A minibinder for an LptE family protein

The surface this binder covers, on an LptE family protein from a Flavobacteriales bacterium, is made of loops, stretches of strand and a little helix. It mixes nonpolar side chains with exposed backbone groups and a few charges. The structures and binding outcomes described here are all computed, with no affinity measurement behind them.

Target sequence: MIWRTEQATGHGPRATGHGPQASDRSSLRPAVWGLLLSLVPLSCHVHYGTSGGEVPAGAKTISVALFDARAPLCTPQSAQTFTETLRDLLQAQTPLNLTREEGDLQYEGAIIAFDVQPVSIQANETAALNRLTITVSVRYTNTLEPAKNAEFSASRFADYSSTQDLVSVETQLVGDISKQLAQDIFDKSLGNW

Starting binder, 63 residues: NIEEKLREIIEQMMQALRFFERMAEQEEQQGQGDEQQQARERLRRELMERAMQRFMDRLLDLL

Backbone model:
């Protein structure tokens, strides 16, 4: 309980309570210090609740259709891996039951990009890594609250050594990327924004 | 319908071909004769083989 106790104890040292004139003493090197202090709180942005999400009242089931391997380089196995990864995340992050079709919440879409390109970590222009980027297009349908229906995309990547063939590392890369994509999809469909 | 799916498959193959043309142009501009150039060529061949296999598989599934 913070009261104006100045008269209660006879303390009356206003010097501490009226440092409101600190503006005159805040002129220490205004360039970097002031800017850094103001930016740090902005860099530590308000985080949203990551667990549970915004599950609609009355929703009991989720369905995730097999995503279409639409990208030219995407295999059916990679589309299957992504689809199962999304199903697993939604089952783990919600109290809802998976159903094969026509859930209360429905996810469907396609892998629309599956691209590999050389990248360089250093300025010497040596491409030591290849980057696999996977982009998915998602249609989220909320049958209980149609105003929350959404269509969006998500894109993630993973790097691998340019000395390895894609086929030899693909299973691991697709698994890792799929987990990140699934989290993005959960955040964009059931996340609080 | 089958005509619409076929057009999508062909369009996606054309996109892949354009991508491979850009890769080949970059390989010519960056010179050659080192391990990096060989790695880029191997990557391009691997991706081209995959794209062709995917294209054939999708055509066969359509039929």
């Amino acid at each position: 309980m913070i009261w104006r106790t100045e008269q209660a104890t006879g303390h009356g040292p206003r010097a501490t309570g009226h440092g409101p004139q600190a503006s005159d003493r805040s002129s220490l090197r205004p360039a970097v210090w002031g800017l850094l202090l103001s930016l740090v709180p902005l860099s530590c942005h308000v985080h949203y609740g990551t667990s549970g999400g915004e599950v609609p009242a009355g929703a009991k089931t989720i369905s995730v259709a097999l995503f279409d391997a639409r990208a030219p380089l995407c295999t059916p196995q990679s589309a299957q891996t992504f689809t199962e990864t999304l199903r697993d995340l939604l089952q783990a992050q919600t109290p809802l039951n998976l159903t094969r079709e026509e859930g209360d919440l429905q996810y469907e879409g396609a892998i629309i990009a599956f691209d590999v390109q050389p990248v360089s970590i250093q300025a010497n222009e040596t491409a030591a890594l290849n980057r696999l980027t996977i982009t998915v297009s998602v249609r989220y349908t909320n049958t209980l609250e149609p105003a929350k229906n959404a269509e969006f995309s998500a894109s993630r990547f993973a790097d691998y050594s340019s000395t390895q063939d894609l086929v030899s590392v693909e299973t691991q890369l697709v698994g890792d990327i799929s987990k990140q994509l699934a989290q993005d999809i959960f955040d964009k469909s059931l996340g609080n924004w | 319908n089958i005509e619409e799916k076929l057009r999508e498959i062909i369009e996606q193959m054309m996109q892949a071909l354009r991508f491979f043309e850009r890769m080949a142009e970059q390989e010519e501009q960056q010179g050659q004769g080192d391990e990096q150039q060989q790695a880029r060529e191997r990557l391009r061949r691997e991706l081209m083989e995959r794209a062709m296999q995917r294209f054939m598989d999708r055509l066969l599934d359509l039929l």

Most of the starting contacts come from the binder's second helix. Its L43 and L47 lie against target L73, V116 and P118, while R42 and R50 form salt bridges with target D165 and E170, respectively. Binder E46, R50 and R54 hydrogen bond to the target's backbone. From the first helix, Q12 and A16 reach the target loop carrying R70 and P72. Each candidate is made from the best binder so far, the working design, and compared with it.

The first candidate carries M23L, in the first helix, and predicted affinity is essentially unchanged. The methionine has no steady partner, and the leucine only grazes target Q117 and P118, which suggests a position at the margin of the interface. The edit is not kept.

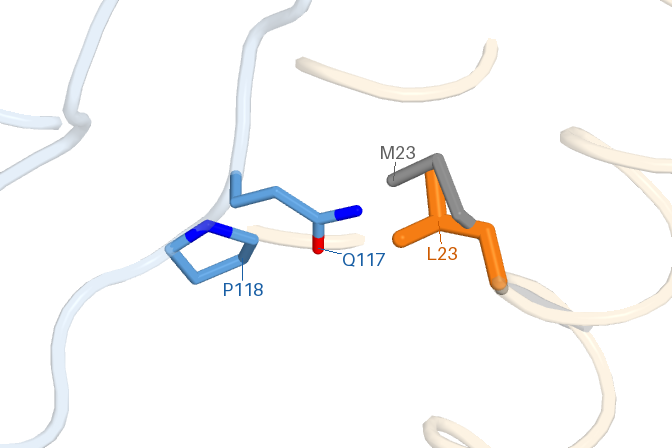
M23L beside target Q117 and P118, with the old side chain in gray, the new one in orange and target residues in blue. Each close-up shows one of several predicted models, with close polar atoms joined by dashes; only those that persist from model to model count as bonds in the text.

L47Y, in the second helix, brings a large predicted loss. The leucine rests on target L73 and V116, whereas the tyrosine variant cannot be placed reliably. A bulky ring with a polar tip probably fits poorly into this nonpolar spot.

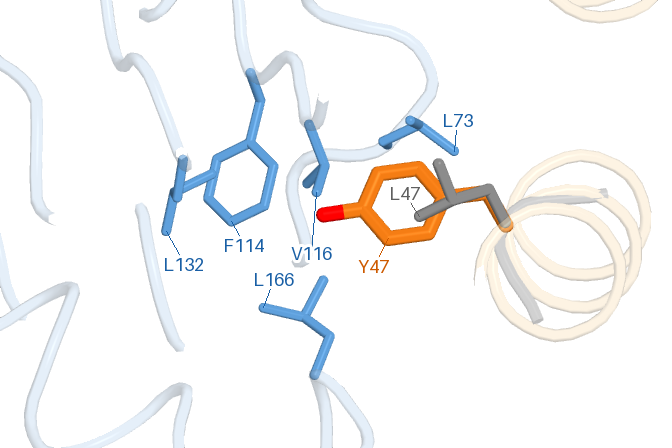
L47Y laid onto the earlier design's pose, with target L73, F114, V116, L132 and L166.

Combining Q12V in the first helix with R40L and R58W in the second lowers predicted affinity. Binder Q12 normally hydrogen bonds to the backbone of target R70, which a valine side chain cannot do, and the two arginines only skim the target. With an uncertain pose and three simultaneous edits, the loss cannot be assigned to any one of them.

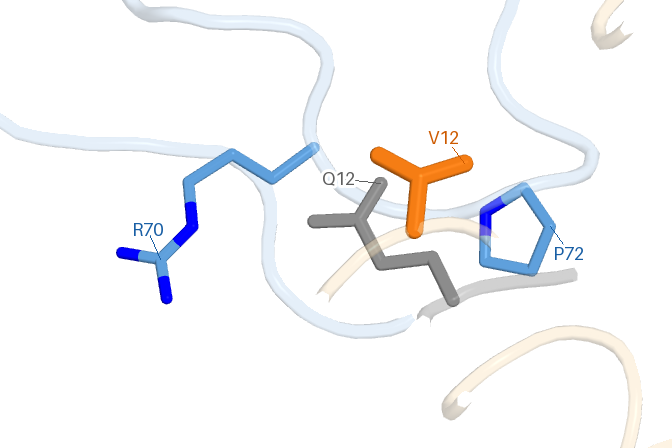
Q12V with target R70 and P72.

Q12Y alone is also expected to give a weaker binder. The tyrosine trades the hydrogen bond to target R70 for contact with target P72, and binder A16 loses its own contact with that proline. The ring may be crowding its neighbor, and new contacts from binder F19, R40 and R54 apparently do not compensate.

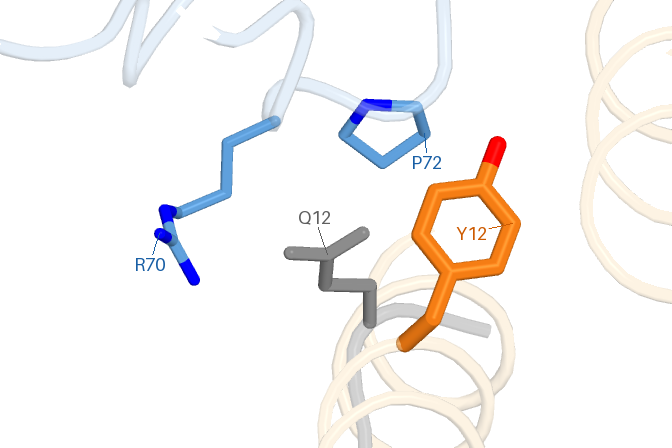
Q12Y near target R70 and P72, with the old binder laid onto the new pose.

With L43H, in the second helix, predicted affinity falls sharply. The leucine covers target V116 and P118, and no dependable pose emerges for the histidine variant. Those nonpolar side chains offer a polar ring no hydrogen-bonding partner, and its flat shape may suit them poorly too.

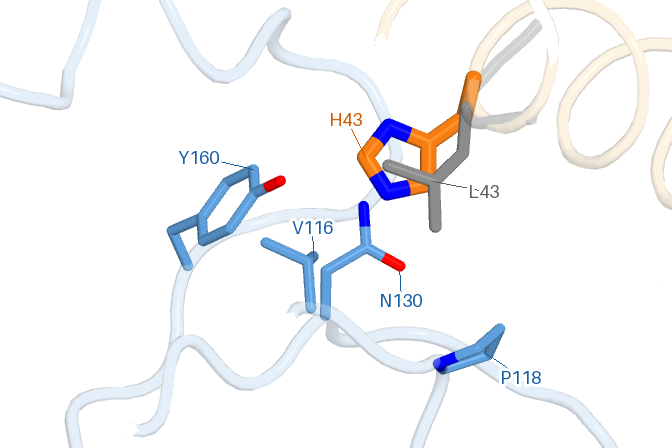
L43H superimposed on the earlier design's pose, among target V116, P118, N130 and Y160.

R58Y, near the end of the second helix, is a predicted loss. The arginine just brushes target A69 and R70, and the tyrosine finds no lasting contact. Binder Q12 and A16 also lose their hold on that loop, so the cost may arise indirectly, through the first helix.

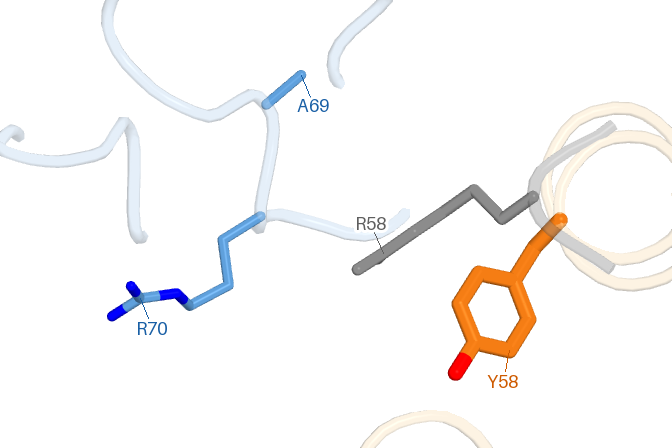
R58Y with target A69 and R70.

Predicted affinity is lower for L47M, though the drop is smaller than with tyrosine. The pose is too uncertain to show what replaces leucine's contacts with target L73 and V116. Since methionine is also nonpolar, the two results suggest that leucine's compact, branched shape matters here.

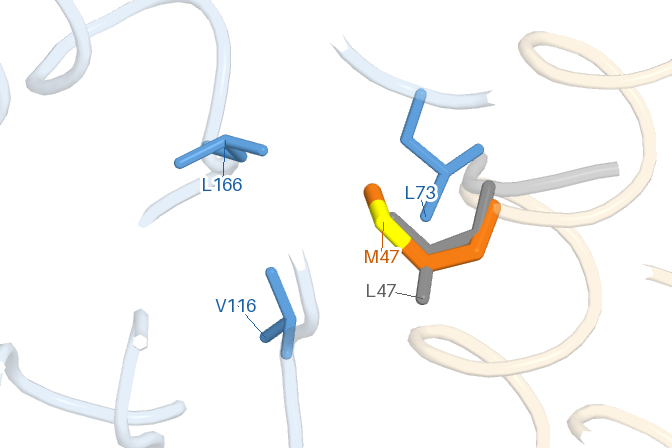
L47M among target L73, V116 and L166.

The next candidate combines R42T, R54Q and R58S along the second helix, and predicted affinity falls. Binder T42 loses the salt bridge to target D165. Q54 keeps a hydrogen bond to the backbone of target C74 but gives up the one to A69, along with arginine's packing against C74 and P76. Binder S58 makes no steady contact. Any of these losses could contribute.

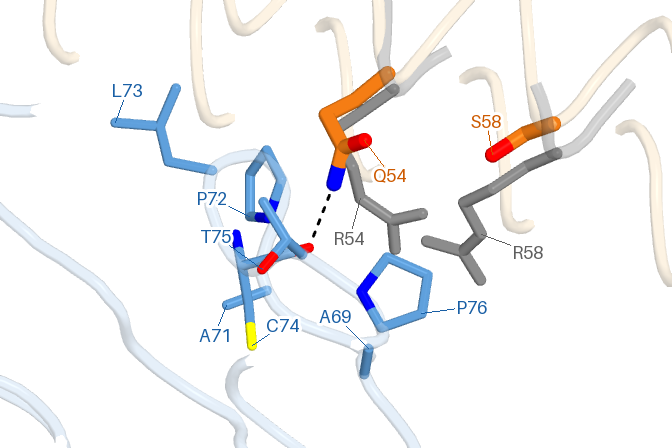
R54Q and R58S beside target A69 and the stretch from A71 to P76.

R50K, also in the second helix, is expected to be a weaker binder. Like arginine, the lysine lies against target L73, hydrogen bonds to its backbone and pairs with target E170, and it adds contact with target L166. Elsewhere, however, binder E46 loses its hydrogen bond to target V167, and binder R54 its packing against target C74. Arginine's longer reach and broad charged head may hold the surrounding interface in better register.

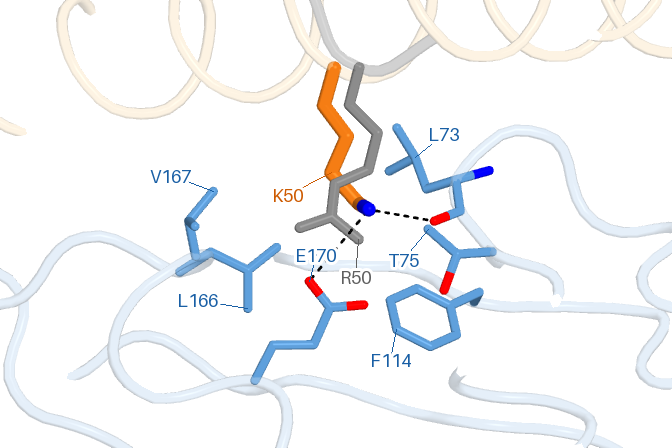
R50K with target L73, L166, V167 and E170.

L43F produces a steep fall in predicted affinity. There is no trustworthy model of how the ring would meet target V116 and P118 in place of leucine. Phenylalanine is nonpolar yet fares badly, as histidine does, so ring shape or bulk is a likelier common cause than polarity.

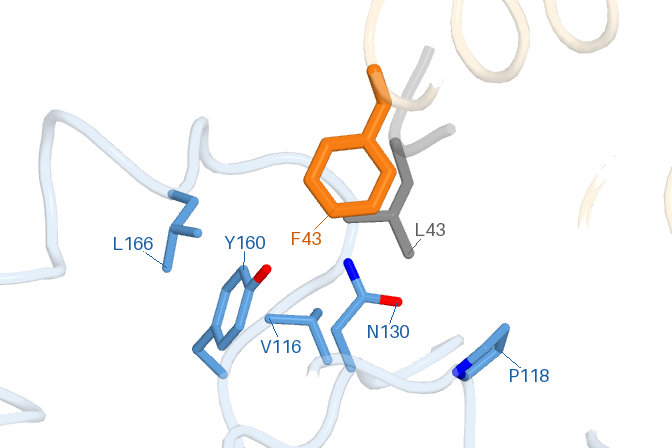
L43F among target V116, P118, N130, Y160 and L166.

For R50W, predicted affinity is lower. Tryptophan has no charge with which to replace the salt bridge to target E170, and its rigid ring may not fit beside target L73. This is inference from chemistry, since the candidate's placement is unresolved.

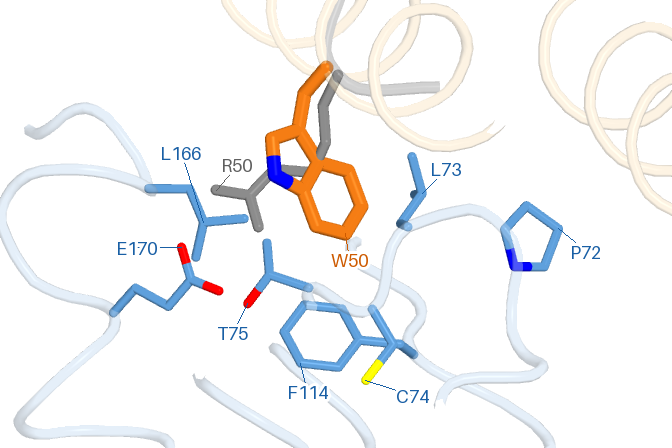
R50W laid onto the earlier design's pose, near target L73, F114, L166 and E170.

R50L also gives a predicted loss. The leucine touches target L73 and V167 but makes neither the backbone hydrogen bond nor the salt bridge. The binder shifts, and its E46 no longer sits snugly against target D165 and L166. All three replacements suggest that this position needs arginine's geometry as well as its charge. The starting sequence is still the working design.

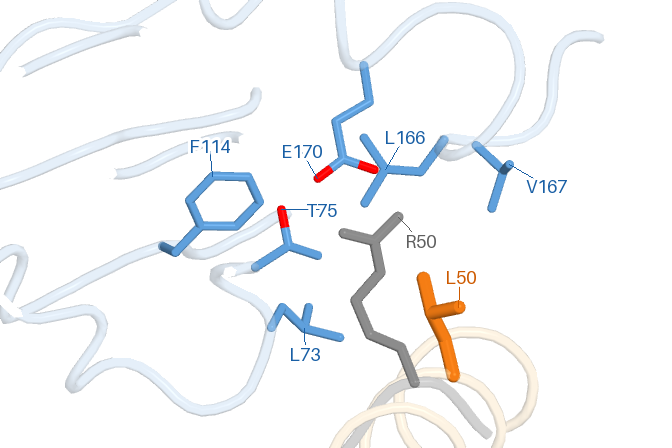
R50L with target L73, L166, V167 and E170.

With A39L, earlier in the second helix, predicted affinity rises. Alanine scarcely reaches target S162, while leucine settles against both S162 and T163, and binder R42 gains a hydrogen bond to the backbone of T163. The larger side chain seems to fill unused space beside this loop, where even polar residues offer carbon surface to lean on. A39L enters the working design.

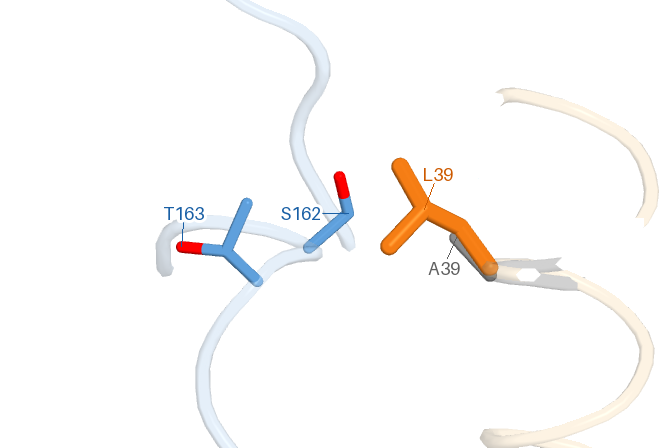
A39L beside target S162 and T163.

Q15Y, in the first helix, leaves predicted affinity about level. The glutamine has no persistent contact in the working design, and the tyrosine makes only glancing ones with target P72 and D115, apparently too little to matter. Q15 stays.

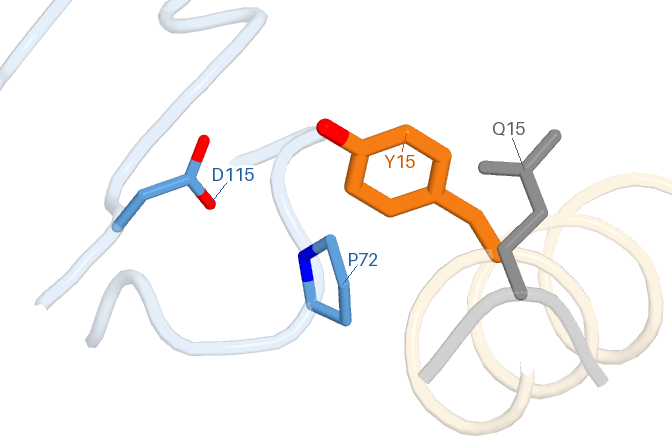
Q15Y with target P72 and D115.

Q12M in the first helix, together with Q37R and R40M in the second, yields a predicted gain. M12 exchanges the hydrogen bond to target R70 for packing against target P72. Binder position 37 has no steady contact before or after, and M40 rests on target P118, as R40 does in the working design. Binder Q15 also gains a hydrogen bond to the backbone of target I112, amid other small rearrangements. Flexible methionine may suit the proline better than tyrosine does at position 12, but no candidate isolates its effect. All three edits are carried forward.

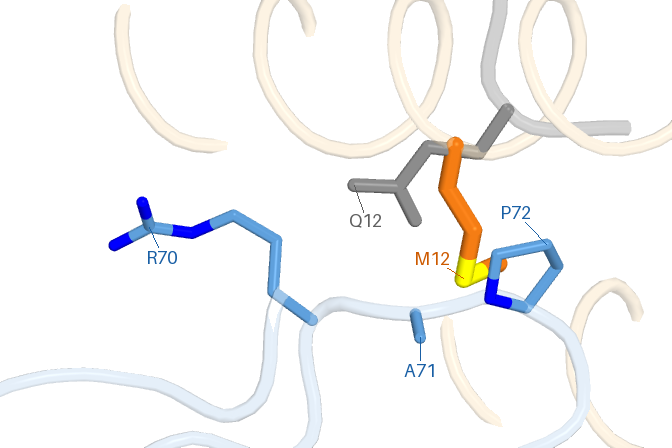
Q12M beside target R70, A71 and P72.

E8M, early in the first helix, makes no appreciable difference to predicted affinity. The glutamate has no stable partner on the target, and the methionine comes only fleetingly near target D68. The edit is left out.

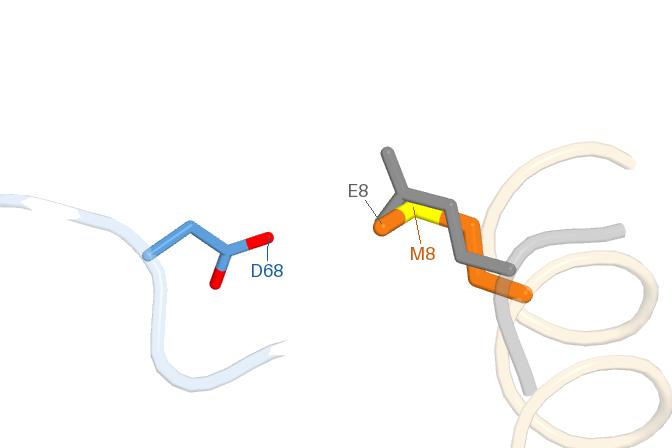
E8M with target D68.

Predicted affinity is higher with R54L, in the second helix. Arginine's hydrogen bonds to the backbone of target A69 and C74 give way to leucine's packing against target L73 and T75. Binder R58 now bonds to the backbone of target A71, and the first helix adjusts, with M12 gaining contact with target R70 and Q15 losing its bond to target I112. Plausibly, leucine extends the nonpolar patch while R58 takes over the polar role, neither of which the earlier candidate with R54Q and R58S could offer. R54L joins the working design.

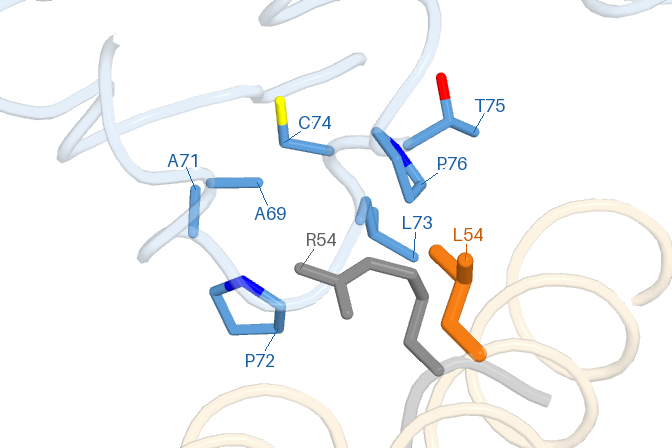
R54L beside target A69 and the stretch from A71 to P76.

G31P, in the loop between the binder's helices, is predicted to be neutral. Neither residue engages the target, and a new contact between binder R58 and target P72 brings no evident benefit. The glycine is retained.

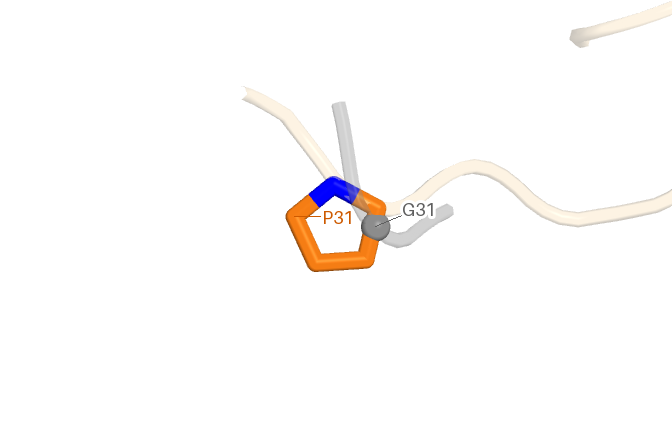
G31P, with no target residue near enough to be drawn.

The best design carries Q12M, Q37R, A39L, R40M and R54L. It is expected to be a much stronger binder than the start, and its interface is modelled with confidence.

Final sequence: NIEEKLREIIEMMMQALRFFERMAEQEEQQGQGDEQRQLMERLRRELMERAMQLFMDRLLDLL

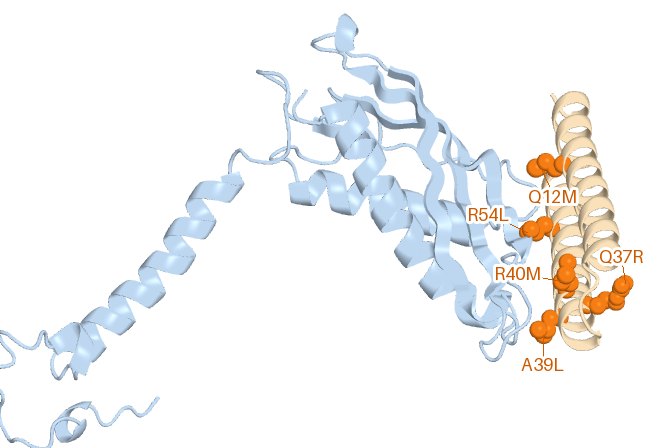
The final complex, with the target in pale blue, the binder in pale orange and side chains that differ from the start as orange spheres.

The predictions favor a binder whose second helix lays leucines at 43 and 47 over target L73, V116 and P118. Further leucines extend that patch, at 39 toward target S162 and at 54 toward target L73 and T75. Among the polar residues, binder R50 has the clearest support, linking the backbone of target L73 to E170. Binder R42 pairs with target D165, and binder R58 bonds to the backbone of target A71, P72 and C74. Binder E46 bonds to the backbone of target L166 and V167 despite the nearby negative charge of D165, although no edit tests it. Methionines at binder positions 12 and 40 fit against target P72 and P118, with support only as part of a combined change.

The predictions argue against rings at binder position 43, tyrosine or methionine at 47, tyrosine at 12 or 58, and replacing R50, even with lysine. The edits tried at 8, 15, 23 and 31 change little. Predicted affinity is best served by preserving the central leucines and arginine and adding well-fitted nonpolar contact on either side of them.